Q: Which surface of the target, a bacterial RNase H type-1 domain-containing protein, does this nanobody cover?

Target: MHKKIKIYTDGGARGNPGPAGCGAVIIDENNKIVAQYKKYLGEQTNNFAEYSAVILALAEAKKMPLCQGLEIEVLMDSELAVKQLNREYKVKNQELAKLFVKIYNLQHSFKLVNFFHVPREMNRQADLLVNEVIDEAMK

Starting nanobody: EVQLVESGGGLVQPGGSLTLSCAASGFTSSFQAMAWYRQAPGKKRELVAYIVPPDYIRYMKSVKGRFTISRDNAKNSVYLQMNSLRAEDTAVYYCAAYNLFLLSFYWGQGTLVTVSS

The two are predicted to dock like this:
């Protein structure tokens, strides 16, 4: 049985566009939180923030020896983003397409990266990180 | 030590009904959200329905009105009653469990549902 790492990601803006942030929670193979990250994005759309969260998550996971060469399960509460990242929907926006390519390139650092849609209620910690970083930036 | 065991899958005709069950074991948490996902051949795994304590239930649009999720909290079990089945409901159905405080997330092994005339 291959080891798997789970990462909850969330991105959001207050307004669309508006002050935006992203967050990531990395869960090890024993279902324990091993890292949490957040980043303020400035004025951005909700979809831009969702993609930025995945970039933050994979870039940080790439730096962690326990994640190198493993399968990654990315858990997101944006059904649209998940379907786009799973290539079920086309990404027509040029700025999002650039982020899509960044995500594609980051995936090569891992054995496999899969994207799953989870209910918003199951993504509360990543959502908390997003709100924290936006609140901090707007002081 | 956490296990999710799905059962109740099988072959059924279009318009038919089937009940899936998911028995959870190894849980020590009193706060458990449960979900059903499905994966059609050549497709990615997608969310179908979920239940969050005490009784918050949601369905994806494609199954709303046809599927009913329920749970037995004492047994840490969840059920999916599937009615008016269509060919596009053919998939491996996975149970998932989520601890709202620990953020642990577990997959079942899956049970196959085939809707074919």
């Amino acid at each position: 049985m291959h080891k798997k790492i789970k990462i909850y990601t969330d991105g959001g803006a207050r307004g669309n566009p508006g002050p935006a942030g992203c967050g990531a929670v990395i869960i090890d193979e024993n279902n324990k939180i091993v890292a949490q990250y957040k980043k303020y994005l400035g004025e951005q759309t909700n979809n831009f923030a969702e993609y930025s969260a995945v970039i933050l998550a994979l870039a940080e996971a790439k730096k962690m020896p326990l994640c190198q060469g493993l399968e990654i399960e990315v858990l997101m509460d944006s059904e649209l983003a998940v379907k786009q990242l799973n290539r079920e929907y086309k990404v027509k926006n040029q700025e999002l397409a650039k982020l899509f390519v960044k995500i594609y390139n980051l995936q090569h650092s891992f054995k496999l990266v899969n994207f799953f849609h989870v209910p918003r209620e199951m993504n509360r910690q990543a959502d908390l990180l997003v709100n924290e970083v936006i609140d901090e930036a707007m002081k | 030590e956490v296990q999710l065991v799905e059962s109740g899958g099988g072959l059924v005709q279009p318009g038919g009904s089937l009940t899936l069950s998911c028995a959870a074991s190894g849980f020590t948490s009193s706060f458990q959200a449960m979900a059903w996902y499905r994966q059609a051949p050549g497709k990615k795994r997608e969310l179908v329905a979920y239940i969050v304590p005490p009784d918050y239930i949601r369905y994806m649009k494609s199954v709303k009105g046809r599927f009913t999720i329920s749970r037995d909290n004492a047994k840490n079990s969840v059920y999916l009653q599937m009615n008016s089945l269509r060919a596009e409901d053919t998939a491996v159905y996975y149970c998932a469990a989520y601890n709202l405080f620990l953020l642990s997330f577990y997959w079942g092994q899956g049970t196959l549902v085939t809707v074919s005339s």

A: It covers strands bearing target Lys6, Tyr8, Asn31, Ile33, Leu75 and Phe116, and the neighbouring loop and helix from Pro119 to Gln125. Numbering is sequential along each chain, with no antibody scheme. Every structure and outcome here is computed, not measured.

Q: What does the first trial, S29F, do?

A: Binder Ser29, in CDR1, has no lasting contact with the target. The variant comes out far behind in the prediction, so the starting sequence remains the working design. Phe29 finds no partner either. Binder Glu46 gains a salt bridge to target Lys83 and binder Leu103 reaches target Ile27, while binder Tyr106 leaves target Asn31. These shifts do not explain the drop.

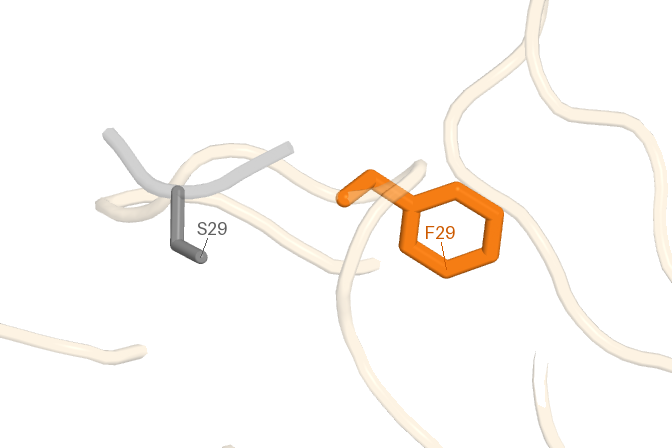
S29F, with the old binder laid onto the new pose, shows the old side chain gray and the new orange; target residues, blue in close-ups, are too distant to appear. Dashes in these pictures mark polar contacts in a single prediction; a bond that most other predictions lack is treated as absent in the text.

Q: What about L102T?

A: Leu102, in the binder's CDR3, only grazes target Asn31. The replacement is predicted to be helpful and enters the working design. Thr102 brushes target Ile33, and binder Ser104 gains a hydrogen bond to the backbone of target Asn31. A small polar residue may suit a position with so little to pack against.

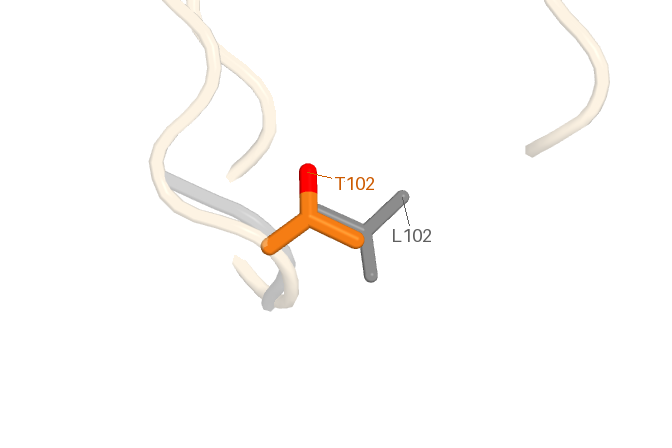
L102T is shown with no target residue near enough to draw.

Q: And Y56S/L100A/F101R?

A: Binder Tyr56, in CDR2, lies against target Glu121 and hydrogen-bonds to it. In CDR3, Leu100 skims that glutamate and Phe101 has no regular partner. Predicted affinity is higher, and all three replacements are kept. Ser56 just reaches target Glu121, while Ala100 and Arg101 make no steady contact. Target Met122 loses packing from binder Tyr50 and a hydrogen bond from binder Tyr98, and Ser104's new bond disappears. The contacts do not explain the gain, though shedding exposed hydrophobic groups might.

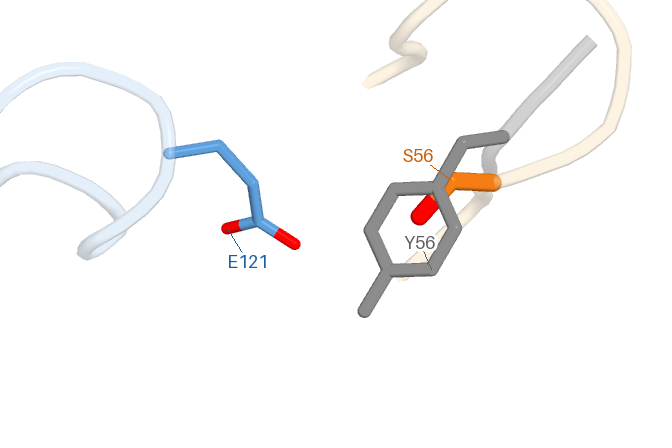
Y56S is shown beside target Glu121.

Q: How does Y50R/Y98L/F105Y fare?

A: In CDR2, Tyr50 rests on target Pro119 and Glu121, hydrogen-bonding to the latter. In CDR3, Tyr98 touches target Tyr8 and Met122, while Phe105 meets target Lys6, Leu75 and Val118 and bonds to the lysine through its backbone. The variant is far inferior by the score and is dropped. The model cannot place it reliably, and no single replacement can be blamed.

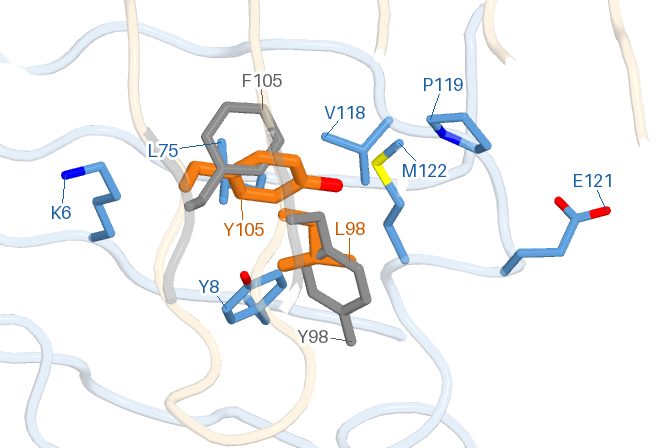
F105Y and Y98L, laid onto the earlier pose, appear with target Lys6, Tyr8, Leu75 and Met122.

Q: What happens with A33M/Y50L/S104I?

A: Ala33, in CDR1, touches target Met122; Tyr50 sits on target Pro119 and Glu121; and Ser104, in CDR3, meets target Asn31. By the model, this variant is much less likely to bind, so the working design stands. Its pose is uncertain. Added bulk at binder position 33 or 104, or loss of the tyrosine, could be responsible.

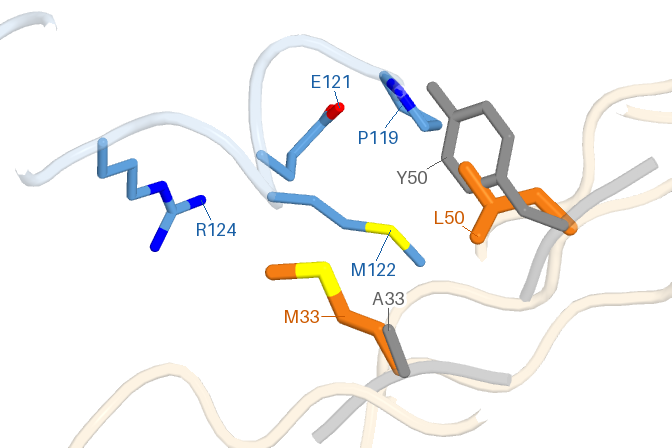
Y50L and A33M appear with target Pro119, Glu121, Met122 and Arg124.

Q: What of L103Y/S104K/F105L?

A: In CDR3, Leu103 touches target Ile33 and Gln125, and its backbone hydrogen-bonds to target Tyr8. Binder Ser104 and Phe105 continue across target Asn31, Lys6, Leu75 and Val118. Predicted affinity is far lower, and nothing is kept. No dependable pose emerges, perhaps because a continuous stretch of contacting residues changes at once.

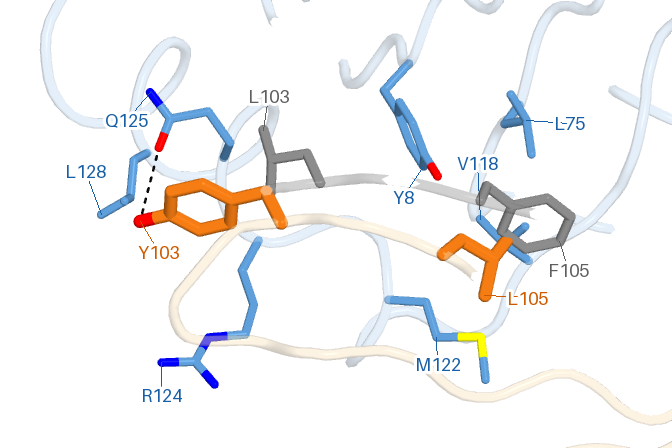
L103Y and F105L are shown near target Tyr8, Leu75, Val118 and Gln125.

Q: Where does V52T/R58G/Y98L land?

A: In CDR2, Val52 hardly reaches target Glu121, and Arg58 has no consistent contact. Binder Tyr98 lies against target Tyr8 and Met122. This variant comes out ahead in the prediction and becomes the working design.

Thr52 now rests on target Pro119 and Met122, Leu98 keeps that methionine, and Gly58 makes no steady contact. Binder Ala100 also reaches the methionine, binder Leu47 meets target His117, and binder Leu103 packs against target Tyr8, although Tyr50 lets go of target Glu121. Smaller side chains may let the surfaces settle closer, but the credit belongs to the set. Y98L also belonged to a discarded combination, which shows how little a group's result says about one member.

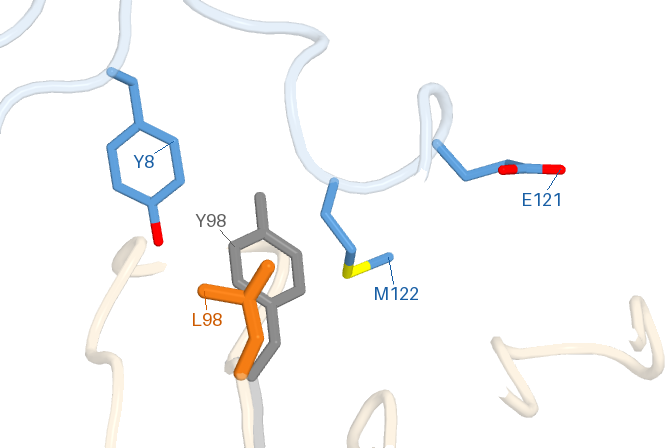
Y98L is shown with target Tyr8, Glu121 and Met122.

Q: What does S104Q do?

A: Binder Ser104 sits against target Asn31. The replacement is predicted to be harmful and is left out. Gln104 still touches that asparagine, but the backbone of binder Phe105 loses its hydrogen bond to it. A longer side chain probably nudges the loop out of position.

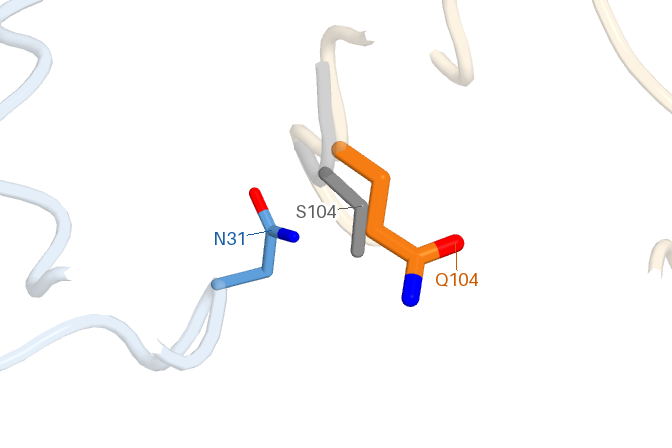
S104Q is shown beside target Asn31.

Q: And Y50F/T52N/L103T?

A: Binder Tyr50 and Thr52 share target Pro119, and the threonine also touches target Met122. Binder Leu103 now nestles among target Tyr8, Val25, Ile27, Ile33 and Gln125. The variant falls far behind in the prediction and is set aside. It has no trustworthy pose. Threonine may be too short and polar for the leucine's largely hydrophobic patch, though the other replacements could contribute.

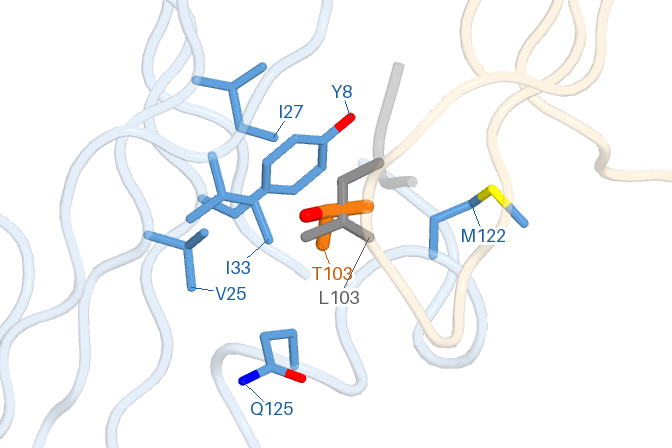
L103T appears among target Tyr8, Val25, Ile27, Ile33, Met122 and Gln125.

Q: How does L103Y do alone?

A: Binder Leu103 fills that same patch, its backbone bonded to target Tyr8. Tyrosine is inferior by the score, so leucine stays. Tyr103 keeps the backbone bond, touches target Tyr8 and Gln125, and adds a hydrogen bond to the latter's backbone. However, it loses target Val25, Ile27 and Ile33. The new bond apparently does not repay the lost fit among aliphatic side chains.

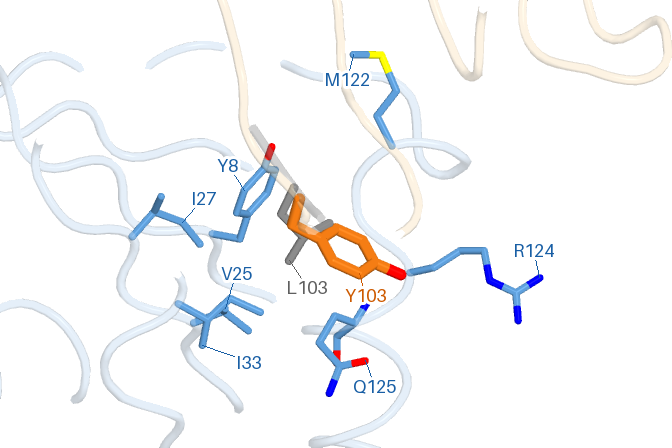
L103Y is shown with target Tyr8, Val25, Ile27, Ile33 and Gln125.

Q: What about S104L?

A: Binder Ser104 again starts against target Asn31. With leucine, predicted affinity is much lower, and serine is retained. Leu104 keeps that contact, but binder Phe105 loses its backbone bonds to target Lys6 and Asn31, and binder Leu103 slips off target Val25. Polar glutamine and nonpolar leucine both disturb the neighbouring backbone, which suggests that size is the problem.

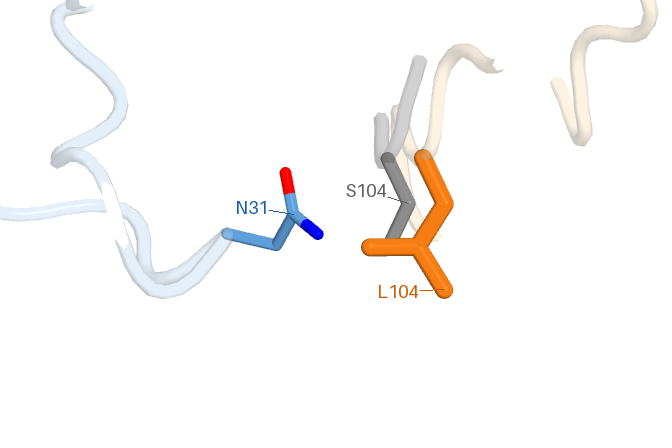
S104L is shown next to target Asn31.

Q: And F105L by itself?

A: Binder Phe105 lies on target Lys6 and Leu75, with backbone hydrogen bonds to target Lys6 and Asn31. This replacement is predicted to be very harmful and is not adopted. Leu105 packs against the same residues, but those bonds vanish. Binder Thr52 shifts from target Met122 to Glu121, binder Ala100 loses the methionine, and binder Leu103 loses target Val25. The broad aromatic ring may hold the backbone where it can bond, with effects across the interface.

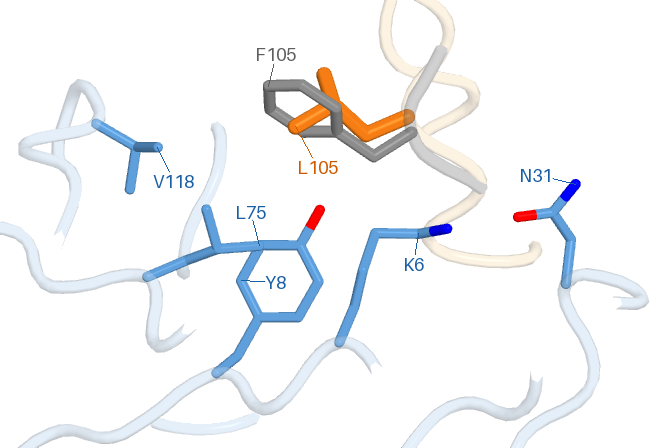
F105L appears with target Lys6, Tyr8, Asn31, Leu75 and Val118.

Q: What comes of A100Y/L103M/S104R?

A: Binder Ala100 touches target Met122, while Leu103 occupies the hydrophobic patch and Ser104 adjoins target Asn31. The model makes this variant far less likely to bind, and the working design is unchanged. Its placement is unresolved. A bulky Arg104 fits the suspected size problem, but is not tested alone.

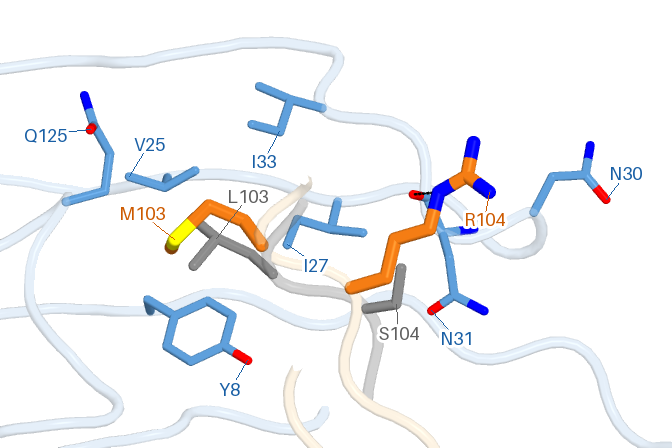
L103M and S104R are shown near target Tyr8, Ile27, Asn31 and Ile33.

Q: How about L98P/L103M/S104Y?

A: Binder Leu98 rests on target Met122, with Leu103 in its patch and Ser104 by target Asn31. By the score, the result is far inferior, and it is discarded. There are no reliable contacts to read. Proline could distort the start of CDR3, and tyrosine could crowd binder position 104.

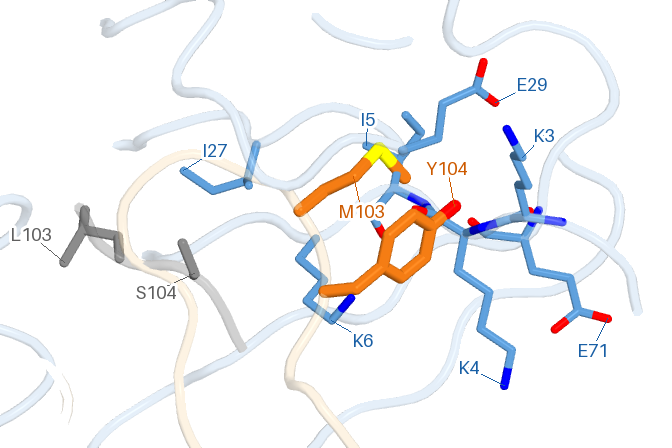
L103M and S104Y, laid onto the earlier pose, appear near target Lys4, Lys6, Ile27 and Glu29.

Q: What does L98H/L103A/F105E give?

A: The original binder residues cover, respectively, target Met122, the patch around target Ile27, and target Lys6 and Leu75. The combination comes out far behind in the prediction and is not carried forward. The model settles on no clear arrangement. Glutamate might in principle pair with the lysine, but losing so much hydrophobic surface probably outweighs any attraction.

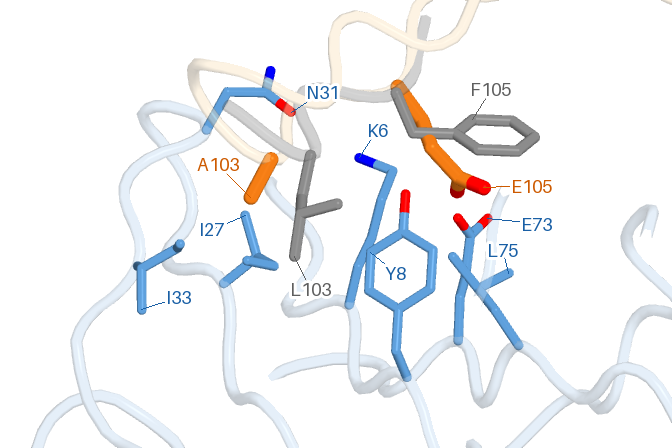
L103A and F105E, laid onto the earlier pose, appear with target Lys6, Tyr8, Ile27 and Leu75.

Q: And T52S/L103A/S104K?

A: Binder Thr52 spans target Pro119 and Met122, Leu103 fills its patch, and Ser104 meets target Asn31. Predicted affinity is far lower, leaving the working design as it is. With no convincing pose, the cause is uncertain, but alanine may leave the patch unfilled while lysine crowds the loop.

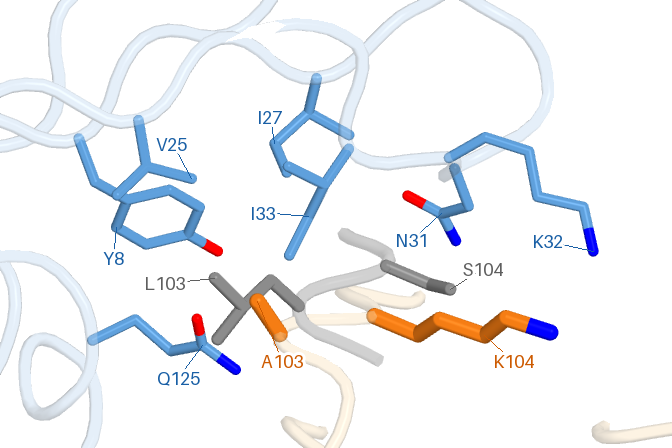
L103A and S104K are shown with target Tyr8, Val25, Ile27, Asn31 and Ile33.

Q: Which design is best overall?

A: The working design carrying V52T/Y56S/R58G/Y98L/L100A/F101R/L102T. It is far superior to the start by the score, and its interface is predicted with confidence.

Final nanobody: EVQLVESGGGLVQPGGSLTLSCAASGFTSSFQAMAWYRQAPGKKRELVAYITPPDSIGYMKSVKGRFTISRDNAKNSVYLQMNSLRAEDTAVYYCAALNARTLSFYWGQGTLVTVSS

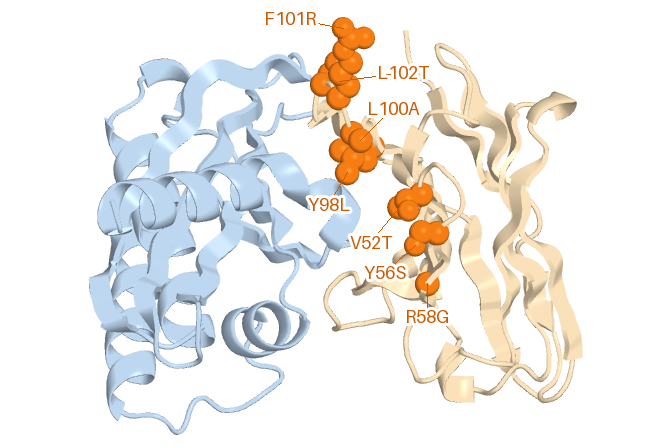
The whole final complex shows the target pale blue, the binder pale orange, and side chains that differ from the start as orange spheres.

Q: So what does this target want from a binder?

A: The predictions favor preserving binder positions 103 to 105. That means leucine at 103 for the patch of target Tyr8, Val25, Ile27 and Ile33, a small serine at 104 beside target Asn31, and phenylalanine at 105 over target Lys6 and Leu75. This stretch also supplies backbone hydrogen bonds to target Tyr8, Lys6 and Asn31.

Around target Pro119 and Met122, they favor the binder's modestly sized Ala33, Thr52, Leu98 and Ala100 alongside Tyr50, with Ser56 hydrogen-bonding to target Glu121, though this evidence comes only from combined replacements. Framework Tyr37, Lys44, Arg45, Leu47 and Trp107 also contact the target but are never varied.

The predictions argue against enlarging binder position 104, swapping the ring at 105 for leucine, or trading the hydrophobic fit at 103 for an extra hydrogen bond.